Mutating a nanobody against a Psychrosphaera response regulator

The starting design is a 117-residue nanobody (VHH) modelled against a response regulator from Psychrosphaera, where it sits across a helix and a neighbouring loop. All structures here are predicted, and every binding outcome is computed from them rather than measured.

Target: MKKIKILLVDDEEFNFEMLALSLGERFELCYVSSGQKALQKTIVNKPDILLLDVCMPGIDGYDTCRLLKNTPETSQIPVIMLSGLEAETDKKEGFAAGCDDYVTKPFDMTELIEKIERYTVKKK

Starting design: DVQLVESGGGVVQPGGSLRLSCVASGYTGRILIMGWYRQAPGKEREKVAHIYYYGSTNYADSAKGRFTISRDESKNTVYLQMNSLRPEDTAAYYCRAGLSGSGYSYWGQGTLVTVSS

Predicted complex (target, then binder):
């Protein structure tokens, strides 16, 4: 069976390395280090879901999500935001930018896996 | 209750050596990545070195050839051997660890290294 393809958008290499070590047997992981590169990588790579860090230099996760959701080629791809920002106003901003879900750190990998599968595996 | 405790910082002259230690405790599961970061006054925190649970290492360009990261047999302690120290190595040095099953990394309090003539 073909693995679910995930694109991680996160400026910190450590976070990618952790996800690759934790999820790489179960999912196909692709990575970009900035919001500026996210749109083109998404178009070329055609992932089943994006994991998008909120706090990035340059274009942040909210602006990146707005760009993806306002671009016809990528607008249908689910986006889960990952953030250490727990305030309701921060979550509201994520959903206003068009994200499909918002996960605050710290999180359990089982919880993240369940969310990924919810948005990608079952089309009924 | 995860704690990372650094030690071994201090004042040393240029060309000298220091060995930093970081002891992890209070965790469950496996430590997948341990590493050292540093932050000089007025600068952003930067990677110095990572060591992975399978034994491989990764170094920043500024550390290659002078610094060595290693891990003890228990896998809960990581070391940074720093040789040929220069004044630009002056910084607070922080231990970092990533644990299996967690989407979060942990940081130590830091240990200060000062290299001055």
């Amino acid at each position: 069976m073909k693995k679910i393809k995930i694109l991680l958008v996160d400026d910190e290499e450590f976070n990618f390395e952790m996800l690759a070590l934790s999820l790489g047997e179960r999912f196909e992981l692709c990575y970009v280090s900035s919001g500026q590169k996210a749109l083109q990588k998404t178009i070329v790579n055609k992932p089943d879901i994006l994991l998008l860090d909120v706090c990035m230099p340059g274009i942040d996760g909210y602006d990146t999500c707005r760009l993806l959701k306002n671009t016809p080629e990528t607008s249908q791809i689910p986006v889960i935001m990952l953030s250490g920002l727990e305030a309701e106003t921060d979550k509201k901003e994520g959903f206003a930018a068009g994200c499909d879900d918002y996960v605050t750190k710290p999180f359990d990998m089982t919880e993240l896996i369940e969310k990924i599968e919810r948005y990608t595996v079952k089309k009924k | 209750d995860v704690q990372l405790v650094e030690s071994g910082g201090g004042v040393v002259q240029p060309g000298g050596s220091l060995r930093l230690s970081c002891v992890a405790s209070g965790y469950t599961g496996r430590i997948l990545i341990m590493g050292w970061y540093r932050q000089a006054p007025g600068k952003e925190r930067e990677k110095v070195a990572h060591i992975y649970y399978y034994g491989s290492t990764n170094y920043a360009d500024s550390a290659k050839g002078r610094f060595t990261i290693s891990r003890d047999e228990s896998k809960n302690t990581v070391y940074l051997q720093m040789n040929s120290l220069r004044p630009e190595d002056t910084a607070a040095y922080y231990c970092r660890a990533g644990l299996s099953g967690s989407g979060y990394s942990y940081w130590g309090q830091g240990t200060l290294v000062t290299v001055s003539s």

Numbering runs sequentially along each chain rather than following an antibody scheme. In CDR1, Leu32 and Ile33 cover the target helix around Met18 and Leu21. His50 and Tyr52 of CDR2 hydrogen-bond to the target's Glu17, and framework Lys47 pairs with its Glu13. In CDR3, Arg96 forms a salt bridge with the target's Glu12, while Gly101 and Gly103 make backbone hydrogen bonds to its Met109 and Phe107. Each trial is compared with the parent sequence, meaning the best design so far.

The first trial combines R96E and Y104G in CDR3, and computed binding goes down sharply. Arg96 had paired with the target's Glu12 and leaned on Phe14, while Tyr104 rested on its Pro106. The variant cannot be placed reliably. An acid facing Glu12 and a missing ring are both plausible causes.

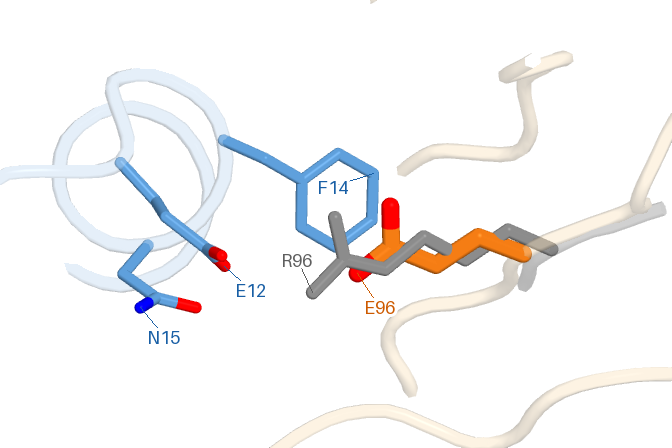
R96E near target Glu12, Phe14 and Asn15, with the old side chain gray, the new one orange and target residues blue. Dashes in these pictures mark polar contacts in a single prediction; the discussion ignores those that don't recur across predictions.

S102G is predicted to be neutral, so the parent sequence stays. Ser102 only grazes the target's Met18, Phe107 and Met109, and glycine is similarly distant from Pro106 and Phe107. The backbone hydrogen bonds of binder Gly101 and Gly103 disappear, and the contacts do not explain why this costs nothing.

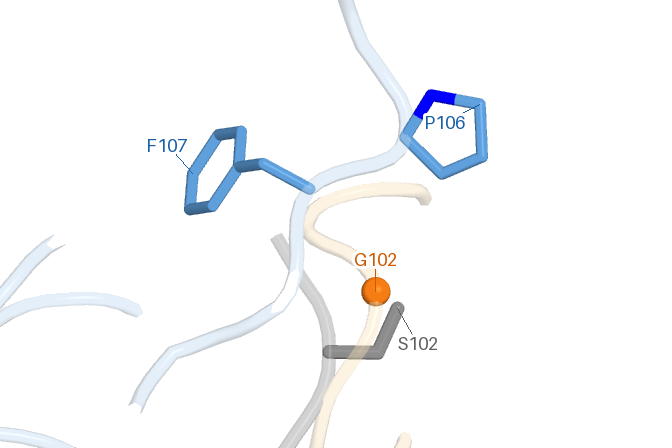
S102G beside target Pro106 and Phe107.

Together, I33L and G103Y are predicted to stabilize the complex, and both are carried forward. In place of glycine's backbone bond, Tyr103 reaches among the target's Asn15, Leu19, Leu82, Phe107 and Met109 and hydrogen-bonds to Asp10. Leu33 keeps the target's Phe14 and Met18 but gives up Glu17 and Leu21, the latter now touched by binder Tyr53. Filling a largely hydrophobic pocket is the likely benefit, though neither mutation is tested alone.

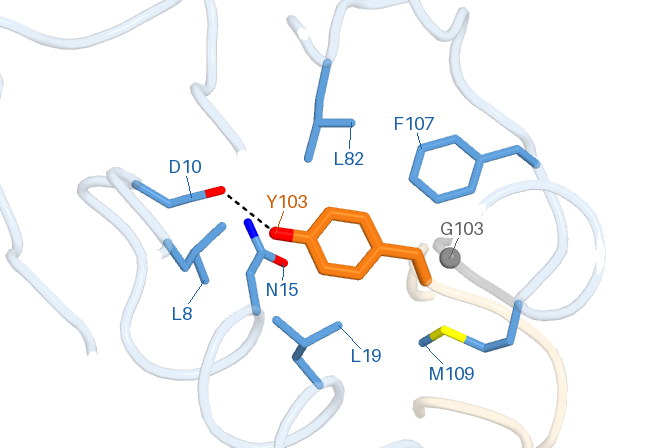
G103Y among target Asp10, Asn15, Leu19, Leu82, Phe107 and Met109.

The variant with L33P and Y52M scores below the parent sequence. Pro33 trades the target's Met18 for Glu17, and Met52 cannot make tyrosine's hydrogen bond to Glu17. Binder His50 also loses its bond to that glutamate, and Lys47 its salt bridge to Glu13. New backbone bonds to the target's Glu17 and Ser22 apparently fail to compensate.

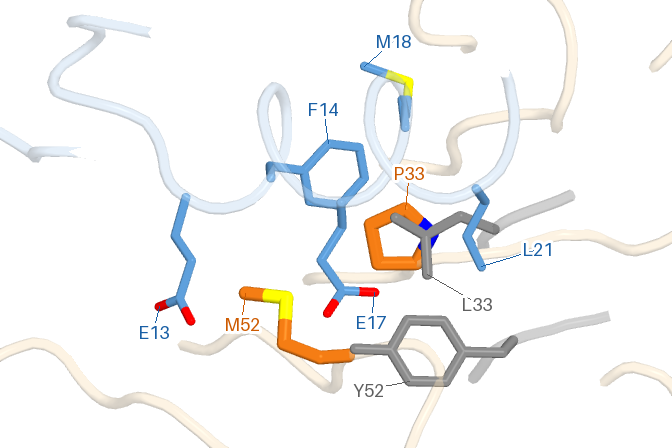
L33P and Y52M with target Glu13, Phe14, Glu17, Met18 and Leu21.

With Y52K and S102K, computed binding goes up, and this variant becomes the parent sequence. Lys52 lies against the target's Leu21 without tyrosine's hydrogen bond to Glu17. Lys102 replaces a marginal serine contact with a salt bridge to the target's Asp108. Added positive charge plausibly suits this acidic surface, but the credit cannot be divided between the lysines.

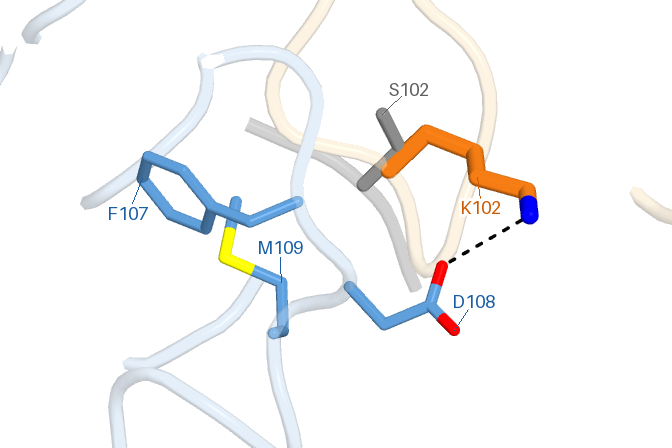
S102K beside target Phe107, Asp108 and Met109.

G98A, in CDR3, is predicted to be beneficial and joins the parent sequence. Glycine hardly reaches the target's Phe14 and Met18, whereas alanine nestles against both. Binder Tyr103 also gains contact with Met18, as Leu32 and Leu33 lose it. The methyl group probably fills a small hydrophobic gap and may steady the loop.

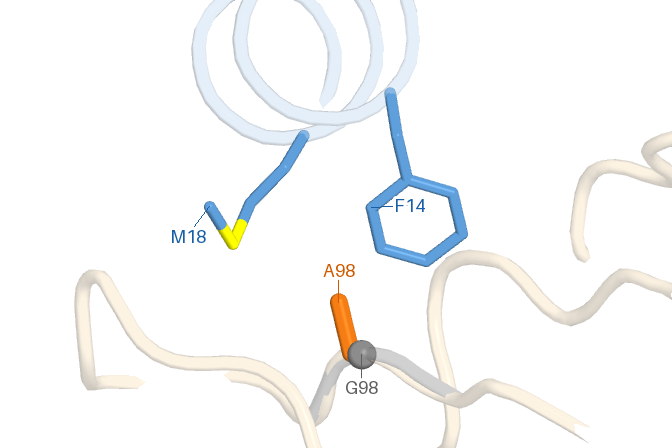
G98A next to target Phe14 and Met18.

K52Q with Y103F leaves computed binding about level, and neither is kept. Gln52 hydrogen-bonds to the target's Glu17 and still touches Leu21. Phe103 retains most of the pocket contacts but loses Leu82 and the hydrogen bond to Asp10. The ring seems to matter more than its hydroxyl, although a gain at position 52 could mask a loss here.

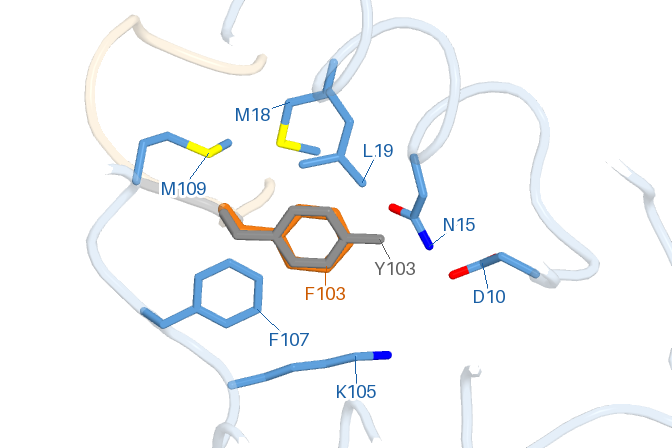
Y103F with target Asp10, Asn15, Met18, Leu19, Lys105, Phe107 and Met109.

M34A and Y54S are predicted to destabilize the complex severely. Met34 of CDR1 had only brushed the target's Phe14, while Tyr54 of CDR2 lay against its Leu21. No dependable binding arrangement emerges. Lost cover over Leu21 could be responsible, as could weaker internal support, since position 34 usually points into a nanobody's core.

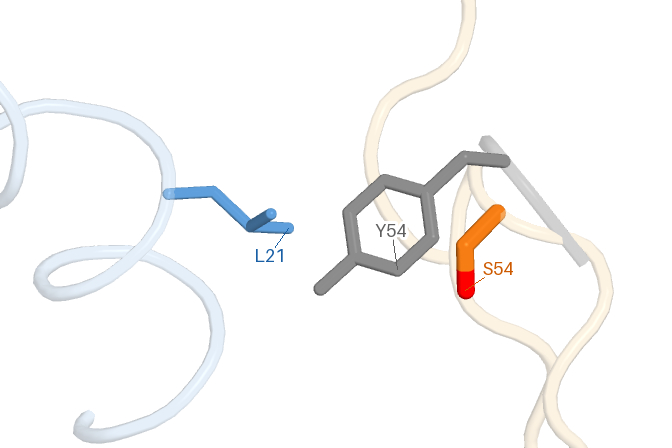
Y54S beside target Leu21.

R96I scores far below the parent sequence, and the model no longer settles on a trustworthy complex. Isoleucine is hydrophobic but cannot replace arginine's salt bridge to the target's Glu12, and may be too short to meet Phe14. Together with the first trial, this suggests that position 96 needs a long, positive side chain.

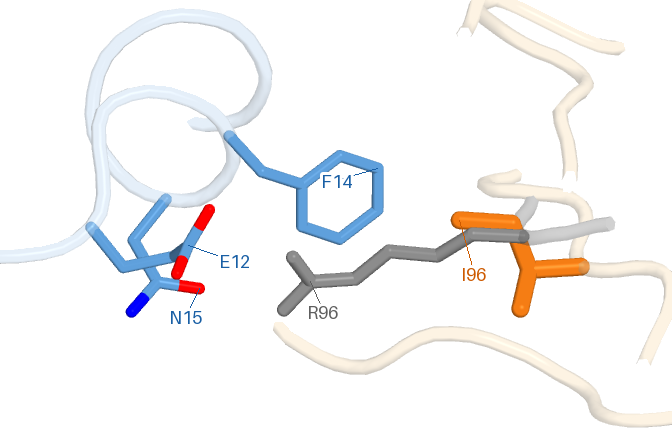
R96I near target Glu12, Phe14 and Asn15.

The pair L32I and Y103E is predicted to be strongly deleterious. Ile32 touches the target's Leu21 just as leucine did. Glu103 keeps the backbone bond to the target's Phe107 but loses Asn15, Leu19, Leu82 and the hydrogen bond to Asp10. The likelier culprit is the glutamate, which underfills the pocket and brings negative charge toward Asp10.

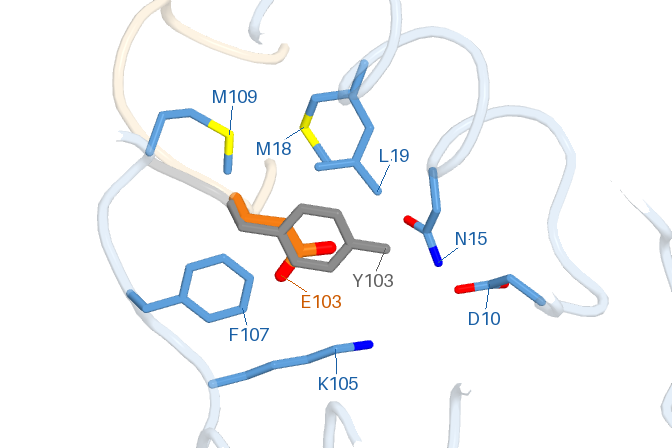
Y103E with target Asp10, Asn15, Met18, Leu19, Lys105, Phe107 and Met109.

When L33P is combined with Y104I, computed binding drops steeply. Ile104 still meets the target's Pro106, but Pro33 loses Leu21, as do binder Lys52 and Tyr54. His50 again loses its bond to the target's Glu17, and new contacts, including a salt bridge from Lys52 to Glu13, do not rescue the design. Both proline variants fare poorly, hinting that a constrained backbone here disturbs the fit along the helix, though proline is never tested alone.

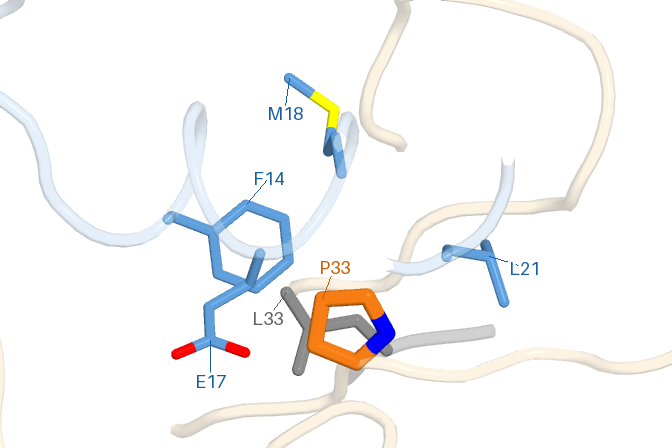
L33P against target Phe14, Glu17, Met18 and Leu21.

S105K, in CDR3, is predicted to destabilize the complex greatly. Serine simply sits against the target's Phe14. Lysine keeps that contact, reaches Met18, and adds a salt bridge to Glu12 and a hydrogen bond to Asn15. However, it also approaches the target's own Lys105, and binder Tyr103 loses contact with Leu82 in the pocket. Repulsion and crowding may outweigh the extra bonds.

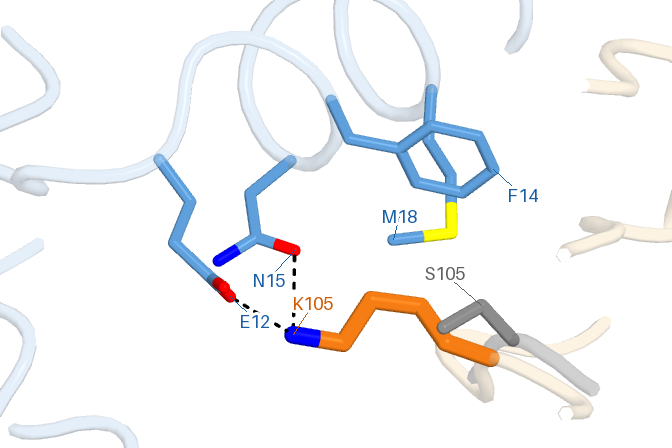
S105K with target Glu12, Phe14, Asn15 and Met18.

Y103K scores far below the parent sequence. Tyrosine had filled the pocket and bonded to the target's Asp10, whereas the lysine variant has no reliable placement. With glutamate also faring badly and phenylalanine tolerated, the pocket appears to favor an aromatic ring over either charge.

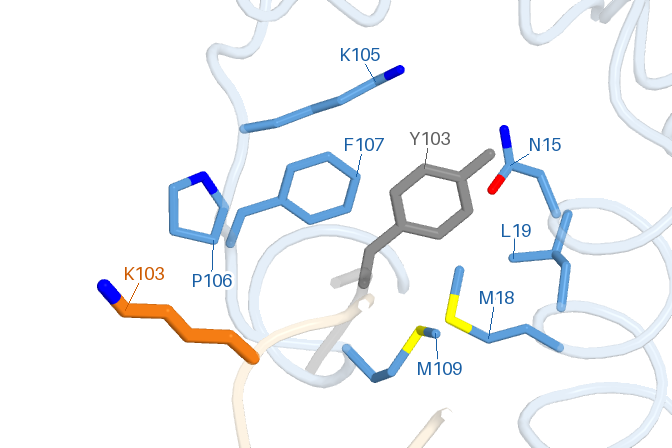
Y103K laid onto the parent's pose, with target Asn15, Met18, Leu19, Lys105, Phe107 and Met109.

A98L with K102Y is predicted to be highly deleterious, and the position of the binder becomes uncertain. Leucine may be too bulky for the space alanine occupies beside the target's Phe14 and Met18, while tyrosine cannot make lysine's salt bridge to Asp108. Either or both could be responsible.

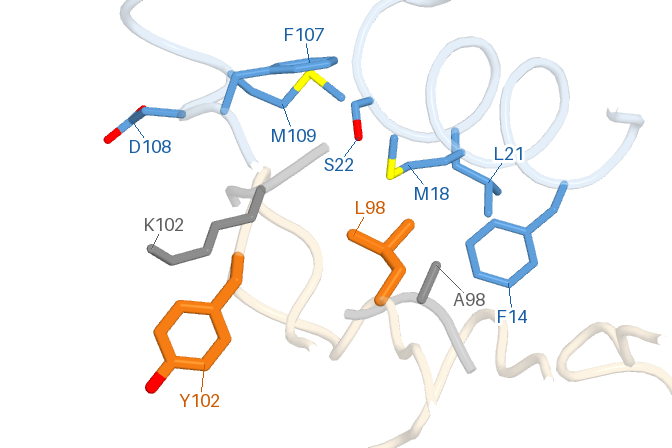
A98L and K102Y with target Phe14, Met18, Leu21, Phe107, Asp108 and Met109.

For S105G, computed binding goes down. Glycine only skims the target's Phe14 and Met18, where serine had made solid contact with Phe14, and it may also loosen the loop. Given the lysine result, this position seems to suit a side chain that is small but present.

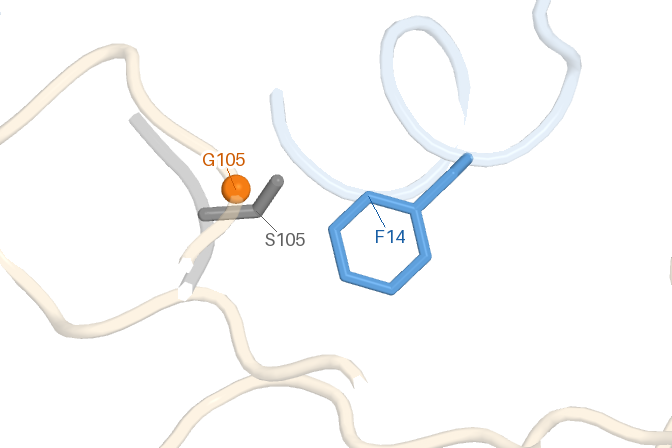
S105G beside target Phe14.

The best design overall is the parent sequence established by G98A, carrying I33L, Y52K, G98A, S102K and G103Y. Its interface is modelled with confidence, and its predicted binding is far better than that of the starting design.

Final design: DVQLVESGGGVVQPGGSLRLSCVASGYTGRILLMGWYRQAPGKEREKVAHIKYYGSTNYADSAKGRFTISRDESKNTVYLQMNSLRPEDTAAYYCRAALSGKYYSYWGQGTLVTVSS

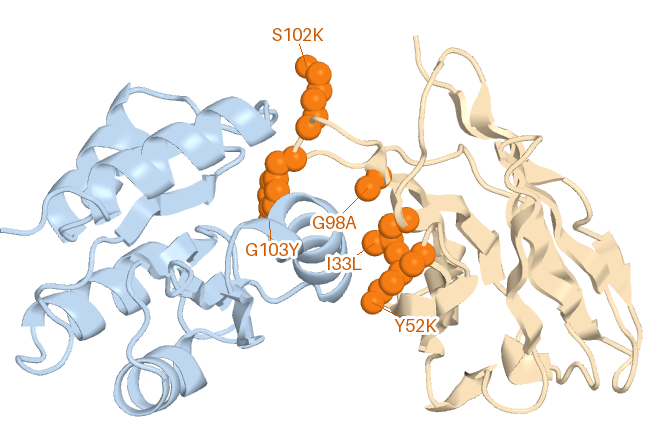
The whole final complex, with the target pale blue, the binder pale orange and side chains that differ from the start as orange spheres.

Against this target, the predictions favor an interface carried by CDR3. Binder position 103 wants an aromatic ring, tyrosine or phenylalanine, in the pocket lined by the target's Leu19, Phe107 and Met109. Position 96 wants arginine facing Glu12. Small side chains fit best beside the target's Phe14, with alanine at 98 and serine at 105. Around these, the favored design places Lys102 against the target's Asp108, Tyr104 on its Pro106, and Leu33 and Tyr54 over its Leu21, with polar or basic groups facing Glu13 and Glu17, although these choices are not tested individually. The predictions argue against charge at 103, loss of the arginine at 96, and lysine or glycine at 105. Less certainly, they also disfavor bulk at 98 and proline at 33.